# Reshaping a minibinder against a cyanobacterial dual OB-containing protein

The surface covered by the binder was a patchwork of strands and loops, in which aromatic side chains lay among lysines and arginines and beside a proline-rich loop. It belonged to a dual OB-containing domain-containing protein from Cyanobacteriota, and the binder was a helical miniprotein of 77 residues.

Target sequence: MSPLTSIICLANSWKHGDRCIAGINPETGRWIRPISDLEDGRIPRSMRLLEGKEPQLLDIIQIPLGKTGNDFGFESENLSVLPGRWKKQGQVTTKEVLRYCSSEPYILHNYKKFVTVPELARKPFALRKTLQLVHVTEFFVEKKQRETGTNQYKATIVSRNGQRLSRLGITDPLFVKKLDQGNEPIVPCLVTVSLSMPHRPPNWEGDDPCWKLIAAVMELETNDYDDQDELLDLPF

Starting binder: MSLTDALDEYGDLIYEIVKKYKNLFSKKTRQKLAQEFYNIRSDVNDKLFESPDDSPEVKKYRRVIKKLDKIAEEFLK

Folding the sequences together gives this model.
């Protein structure tokens, strides 16, 4: 009677010195965000290691998860992490997760690069999605060096369906490392887009915005997605 | 004339034209048009966020953002 839940890891992003881990349960097709007991639910390193190694995108991970979790007001995907070790069961390819890409005409609720708190609150809880897997065909990066000497990157993405979001923040540490090394983004790719906690930038008027962020970037092979065969033959 | 200056001056006229004629476009085309105006809104947001609080451009950018929202929302009605 193990409480272990399997997810395909589709985000391992920065959160306040620790990580946000998120993925899709391959049995249900639903997003799950494991959360700790910390005030913001961030996942400490000691909690997320798989036999001493950081979880990687596309790993299949077993996590001891409860049936509920603190939603912080709108994160419908959250489940509390229970005591126990996390285990790696394997890994999938980007081709094997293509079917989880949304067919919606927009990326997360609307055509803007943010969703306001009242906009989320008006939705039934189960529809307060804060994570989406997007099939991206164009990916542009702008670099700005901070006063600390570190780089800030913003990404403009265009989905296969033609949705464009400009100058999104990037929270994927390994992708930022690739950019720091001078590597170019490779398209086509899969992108996990997430919503931030509410944050009012300077001069902001209106309701508190939750910003759309690039939480993960995963390369695709071009020929595999052009067929639109939907990977119907895939075992998962 | 910059795009933001043009939108500040003509955005209300553009809104009235959209309100009157949007139904000449399919739902799909109206969605694409709304997305283009939201992309412009995103660019103006970035200018607003980078502006000093007392700069004269802040009021202009706020006006333009409201006009862009009205235009984009009208396409989606």
């Amino acid at each position: 009677m193990s409480p272990l839940t399997s997810i395909i890891c589709l985000a391992n992003s920065w959160k306040h010195g620790d990580r946000c881990i998120a993925g899709i349960n391959p049995e249900t097709g639903r997003w799950i965000r494991p959360i700790s007991d910390l005030e913001d639910g961030r996942i400490p390193r000691s909690m997320r290691l798989l036999e001493g190694k950081e979880p990687q995108l596309l790993d299949i991970i077993q996590i001891p998860l409860g049936k509920t979790g603190n939603d912080f007001g709108f994160e419908s995907e959250n489940l509390s992490v229970l005591p126990g070790r996390w285990k790696k069961q394997g890994q999938v390819t980007t081709k094997e997760v293509l079917r989880y890409c949304s067919s919606e005409p927009y990326i997360l609720h609307n055509y803007k690069k943010f969703v306001t708190v009242p906009e989320l609150a008006r939705k039934p809880f189960a529809l307060r999605k804060t994570l989406q897997l997007v099939h991206v065909t164009e990916f542009f990066v702008e670099k700005k060096q901070r006063e600390t000497g570190t780089n800030q990157y913003k990404a403009t993405i265009v989905s296969r369906n033609g949705q464009r979001l400009s100058r999104l923040g990037i929270t994927d540490p390994l992708f930022v490392k690739k950019l720091d090394q001078g590597n170019e983004p490779i398209v086509p790719c899969l992108v996990t887009v997430s919503l931030s906690m509410p944050h009012r930038p300077p001069n902001w008027e209106g309701d508190d915005p939750c910003w759309k962020l690039i939480a993960a970037v995963m390369e695709l092979e071009t020929n595999d997605y052009d067929d639109q065969d939907e990977l119907l033959d895939l075992p998962f | 004339m910059s795009l933001t200056d043009a939108l500040d001056e003509y955005g209300d006229l553009i809104y009235e034209i959209v309100k009157k004629y949007k139904n000449l476009f399919s739902k799909k085309t109206r969605q694409k048009l709304a997305q283009e105006f939201y992309n412009i809104r995103s660019d103006v947001n970035d200018k607003l966020f980078e502006s000093p609080d007392d700069s004269p451009e802040v009021k202009k950018y706020r006006r333009v953002i409201k006009k862009l929202d009205k235009i984009a929302e009208e396409f989606l009605k």

The binder's second helix ran across the target's Y111, K112, K113 and F114, and past R164 and R167. Its far end met W211 and the loop from P201 to E205, while the third helix reached E205 and Y111.

All structures and changes in binding described here were predicted, not measured. In each round, a script made changes to the template, meaning the best design so far, and the variant was compared with it.

## The second helix and the basic patch

Round 1 tried N39R+D46E+K66L. The binder's N39 had rested against the target's R164, D46 had formed salt bridges with K113 and R167, and K66 had only grazed E205. The model's output was severely impaired binding.

No reliable bound arrangement emerged, so there were no new contacts to inspect. An arginine near R164 could have been repelled, and the longer glutamate could have misplaced its charge, but the changes could not be separated.

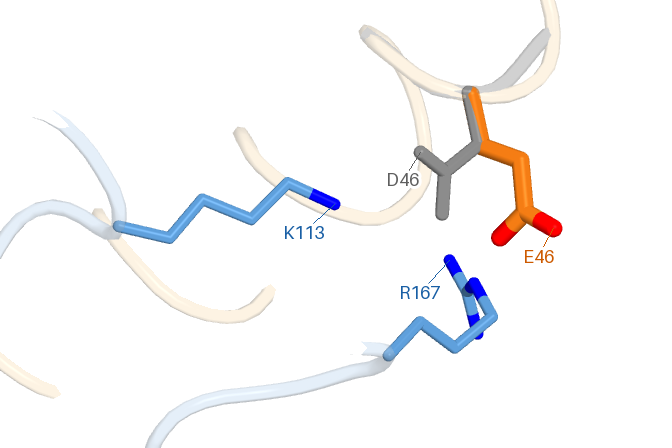
D46E near the target's K113 and R167, with the variant laid onto the earlier pose, the old side chain gray, the new one orange and target residues blue. Each close-up shows one of several predicted models, with close polar atoms joined by dashes; some don't hold up in repeat predictions, and the text doesn't count them.

Round 2 combined N39E+D46E+F49M. Alongside the same contacts of N39 and D46, this involved the binder's F49, which had lain against the target's P201, W204 and W211. After these changes, the binder was expected to bind far more loosely.

Again the complex was uncertain. Both charges at position 39 had now accompanied a large loss, which cast suspicion on the shared D46E, though neither round tested it alone.

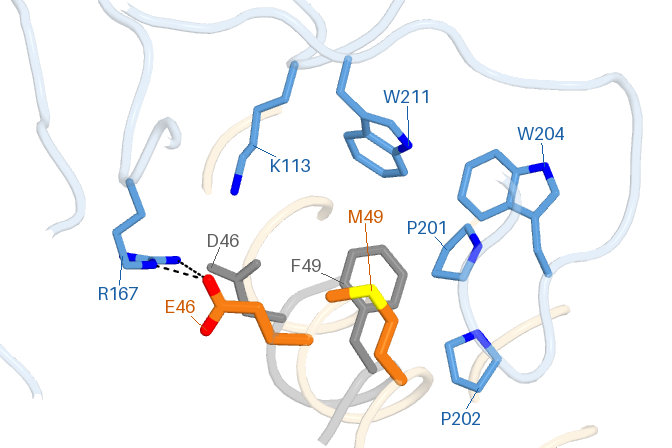
D46E and F49M with the target's K113, R167, P201, W204 and W211.

## Beside the target's N203

Round 3 made the single change V58N in the third helix, where the valine had packed against the target's N203. The computed verdict was sharply reduced binding.

The variant could not be placed on the target with confidence. Asparagine is polar and a poor helix former, so it may have disturbed the nonpolar packing that held this end of the binder against the loop.

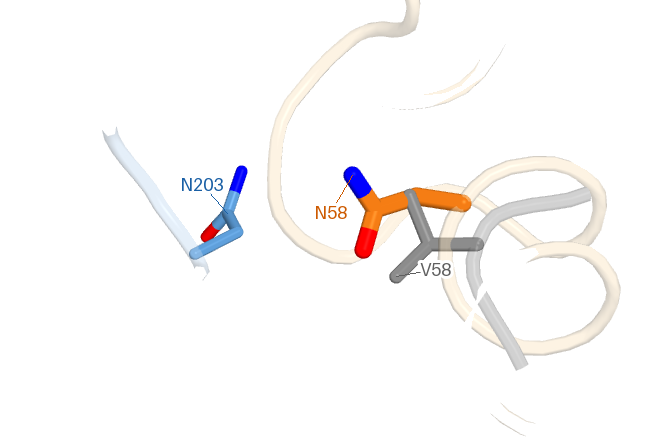
V58N beside the target's N203.

Round 4 introduced D53S in the loop between the second and third helices, where the aspartate had only brushed the target's N203. Computationally, this binder compared favorably with the template, and it became the new one.

The serine also made little contact with N203. Elsewhere, the binder's D46 lost its packing against R167 but kept the salt bridge. These contacts did not explain the gain, although a small, neutral side chain may have suited the loop better.

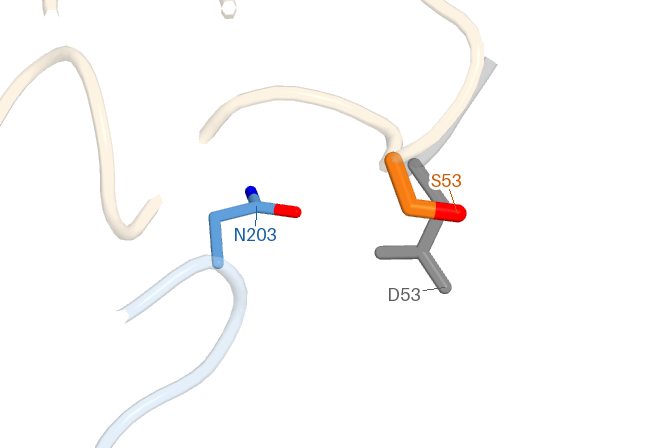
D53S near the target's N203.

## Around Y111 and F114

Round 5 tried Q35L+N39D+N45H. The binder's Q35 had packed against the target's Y111 and Q163, N39 had lightly touched R164, and N45 had skimmed F114 and W204. Under these changes, predicted binding was much worse.

Yet there were new contacts. D39 hydrogen-bonded to S166 and made a backbone hydrogen bond and a salt bridge with R167, H45 packed against F114 and W204, and the binder's E36 paired with R164. L35 kept Y111 but lost Q163. Losing the polar glutamine, or drawing the helix toward the arginines, may have cost more than these additions returned.

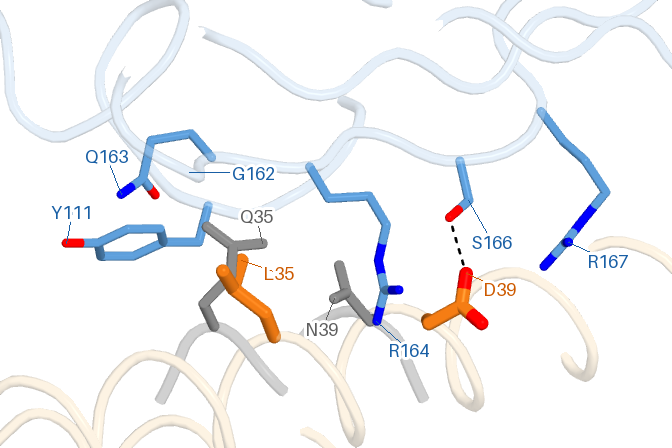
Q35L and N39D with the target's Y111, Q163, R164, S166 and R167.

Round 6 tested A72V in the third helix, where the alanine had no persistent contact with the target. The model returned impaired binding.

The valine reached the target's Y111, and the binder's Y38 gained a hydrogen bond to the backbone of K113, but R41 came away from F114. The extra bulk seemed to have shifted the way the binder sat.

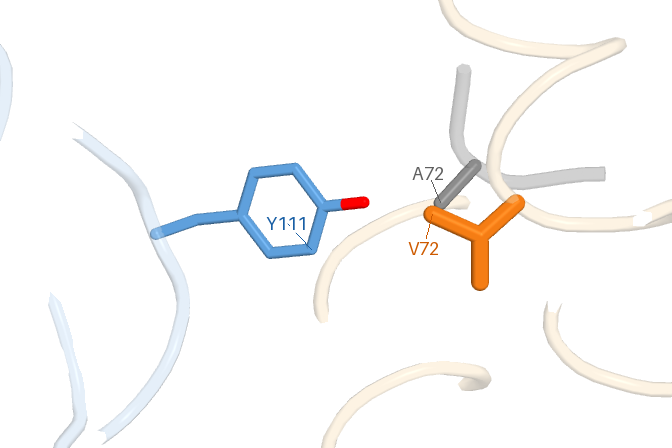
A72V beside the target's Y111.

Round 7 brought L3I+N45M+K77Q. The binder's L3 and K77 had made no lasting target contact, while N45 had lain just within reach of F114 and W204. After these changes, the binder was predicted to bind tighter, and all three entered the template.

M45 packed against the target's K113, F114 and W211, whereas I3 and Q77 stayed clear of the interface. A flexible, nonpolar methionine suits aromatic rings and the hydrocarbon stem of a lysine. That made it the most plausible contributor, but no variant isolated it.

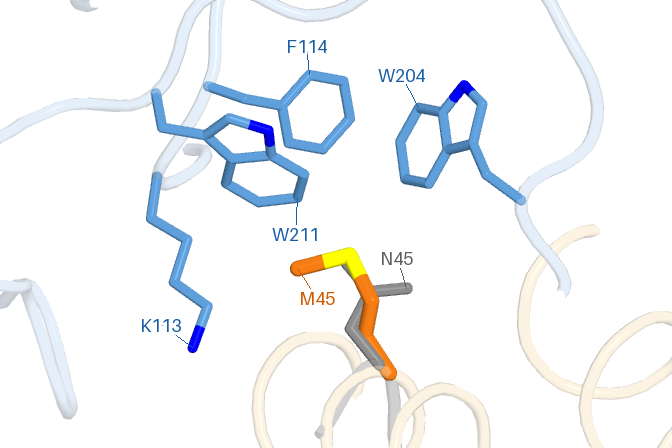
N45M among the target's K113, F114, W204 and W211.

## Along the third helix

Round 8 applied V58N to the updated template, in which the valine still sat against the target's N203. The predicted verdict was greatly reduced binding.

As in round 3, no dependable complex was obtained. The intervening changes had not made asparagine tolerable, which supported a structural role for the valine.

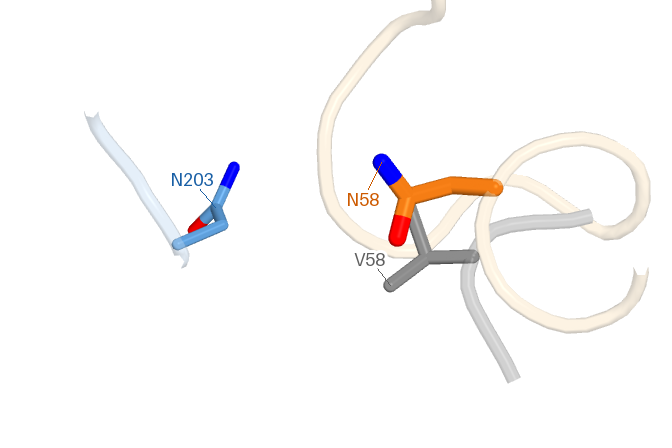
V58N and the target's N203.

Round 9 combined D69S+A72V+E73D. The binder's D69 had formed a salt bridge with the target's K112, A72 had lacked a stable contact, and E73 had grazed K112. In the computation, this binder compared very unfavorably with the template.

Its position on the target was unresolved. Serine removed the charge that had paired with K112, a reasonable suspect, but A72V had already been unfavorable alone and could have contributed.

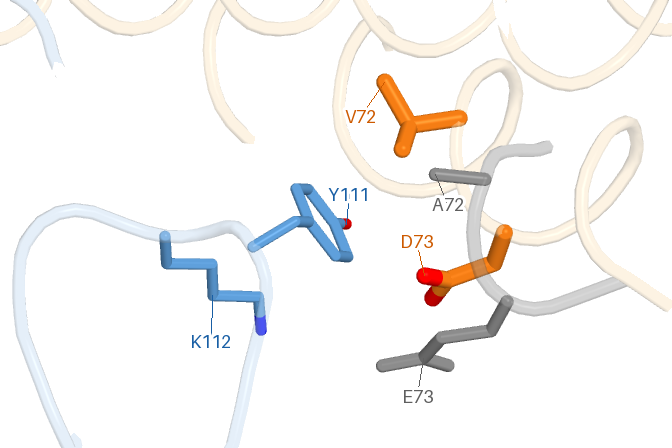
E73D and A72V near the target's Y111 and K112.

Round 10 tried T4V+V58N+D69S. The binder's T4 had no regular target partner, V58 had packed against N203, and D69 had paired with K112. Under this combination, modelled binding was far worse.

There was again no trustworthy complex. Since V58N alone had been enough to do this, the round revealed little about T4V or D69S.

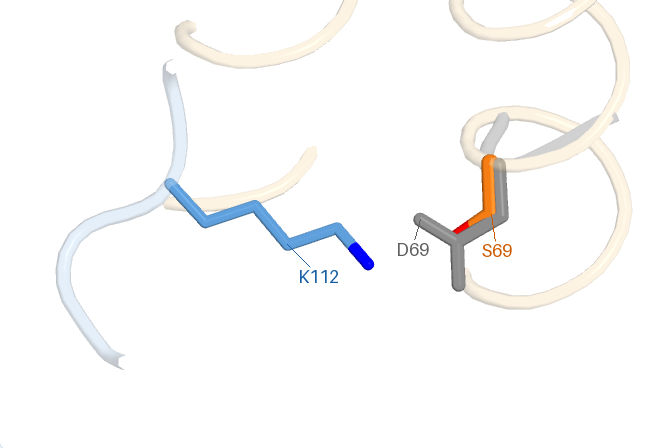
D69S near the target's K112, with the variant laid onto the earlier pose.

## The proline and tryptophan patch

Round 11 made the change F49I. The phenylalanine had been in contact with the target's P201, W204 and W211. The model's output was improved binding, and I49 was carried into the template.

The isoleucine kept only the contact with P201, so more extensive packing could not account for the gain. With M45 one helical turn away and already against W211, a smaller hydrophobic residue may have fitted more comfortably. The change was never tested without that methionine.

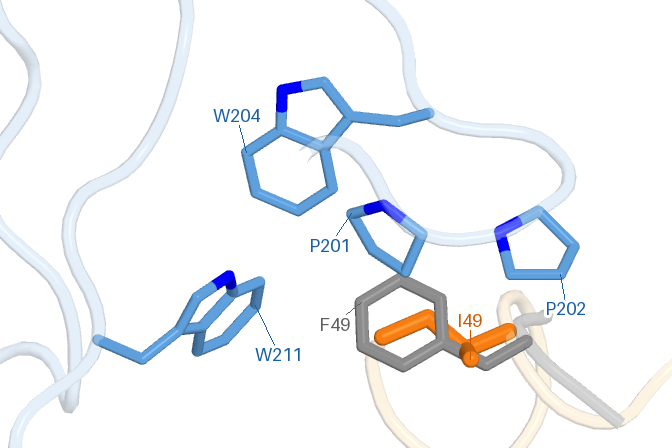
F49I with the target's P201, P202, W204 and W211.

## The edge at Y111 and K112

Round 12 introduced L76F, replacing a leucine that had rested on the target's Y111. After this change, the binder was expected to bind much more weakly.

The phenylalanine still met Y111, and the binder's Y38 gained a hydrogen bond to the K113 backbone. However, N39 lost R164, R41 lost its packing against K112, and the salt bridge from D69 to K112 disappeared. The larger ring probably levered the binder out of its previous seat.

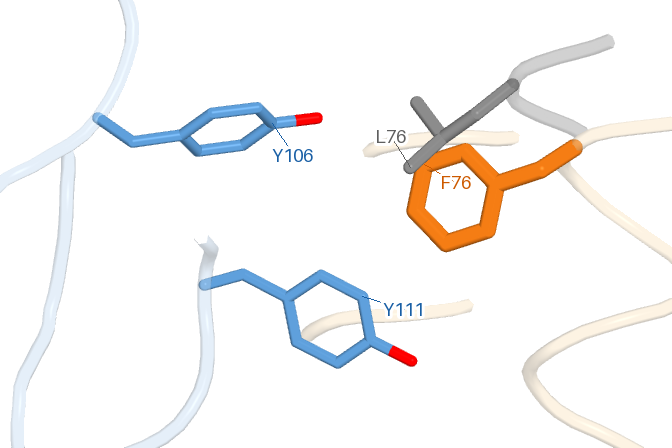
L76F with the target's Y106 and Y111.

Round 13 applied A72V to the current template, where the alanine still had no consistent target contact. The computed verdict was reduced binding.

Once more the valine reached the target's Y111, and the binder's Y38 bonded to the K113 backbone. N39 left R164, and R41 moved off K112, losing both packing and a close approach of like charges. The resemblance to L76F suggested that added bulk near Y111 displaced the neighboring helix.

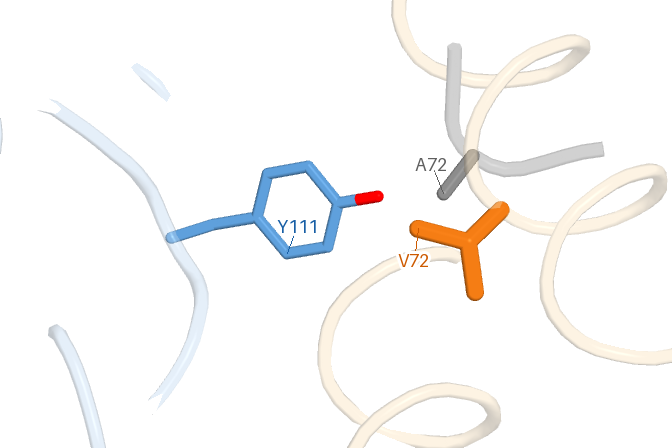
A72V and the target's Y111.

Round 14 tested E73D alone, at a glutamate that had no sustained target contact in this template. Computationally, the binder performed comparably to the template, which was retained.

The aspartate made no steady contact either. Shortening this side chain while keeping its charge appeared to matter little, making it an unlikely main cause of the loss in round 9.

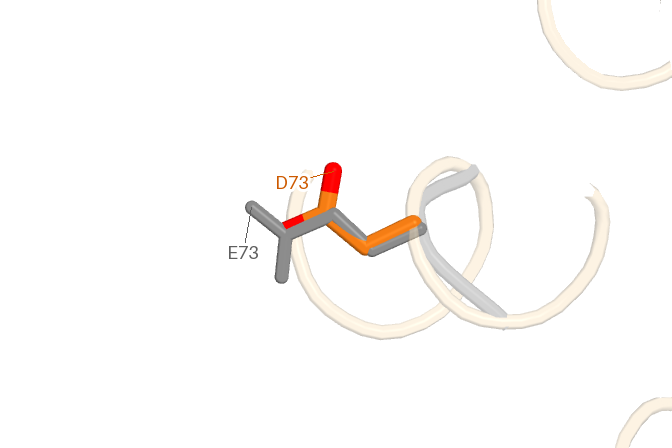
E73D, with no target residue close enough to be drawn.

## Between K113 and R167

Round 15 made the change D46V, replacing the aspartate that had bridged the target's K113 and R167. Under D46V, predicted binding was much worse.

No credible bound arrangement was found. Valine could not pair with either positive group, which probably removed a central anchor. The glutamate variants of rounds 1 and 2 hinted that length mattered as well as charge, although both carried other changes.

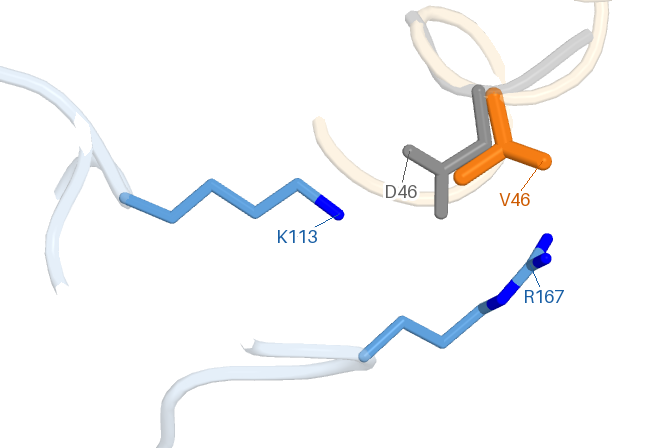
D46V near the target's K113 and R167, with the variant laid onto the earlier pose.

## What this surface wants from a binder

The best design came from round 11 and carried L3I+N45M+F49I+D53S+K77Q. Its predicted binding was far better than that of the starting binder, and its interface was modelled with confidence.

Final binder: MSITDALDEYGDLIYEIVKKYKNLFSKKTRQKLAQEFYNIRSDVMDKLIESPSDSPEVKKYRRVIKKLDKIAEEFLQ

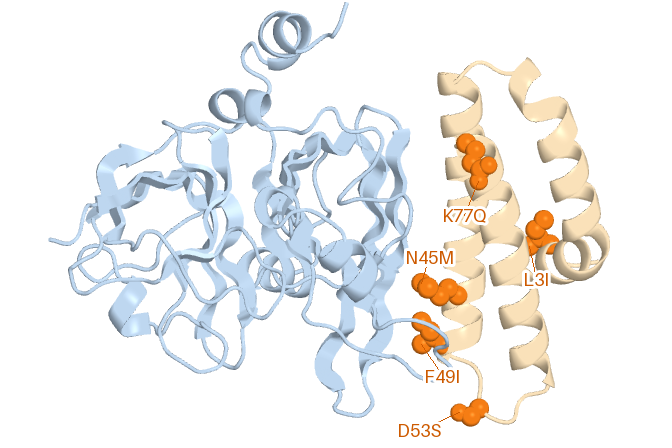
The final complex, with the target pale blue, the binder pale orange and the side chains that differ from the start shown as orange spheres.

The predictions favored acidic side chains facing the target's basic patch, above all aspartate at binder position 46, between K113 and R167. D69 paired with K112 and appeared worth keeping, though it was never changed alone. Q35 and N39 supplied neutral, polar partners for R164, and every combination placing a charge at 39 fared badly.

On the aromatic patch, the predictions favored nonpolar side chains of moderate size. In the final complex, the binder's M45 lay against K113, F114, W204 and W211, with I49 on P201. The adjoining target loop was held by polar contacts: the backbones of L48 and S51 hydrogen-bonded to N203, as did S53, while R62 bonded to the N203 backbone and paired with E205. Behind these, position 58 preferred valine to asparagine.

At the target's Y111, the favored arrangement was the existing packing of Q35, Y38 and L76, with a small alanine at 72. The changes to avoid, according to the predictions, were extra bulk at 72 or 76, asparagine at 58, and loss of the aspartate at 46.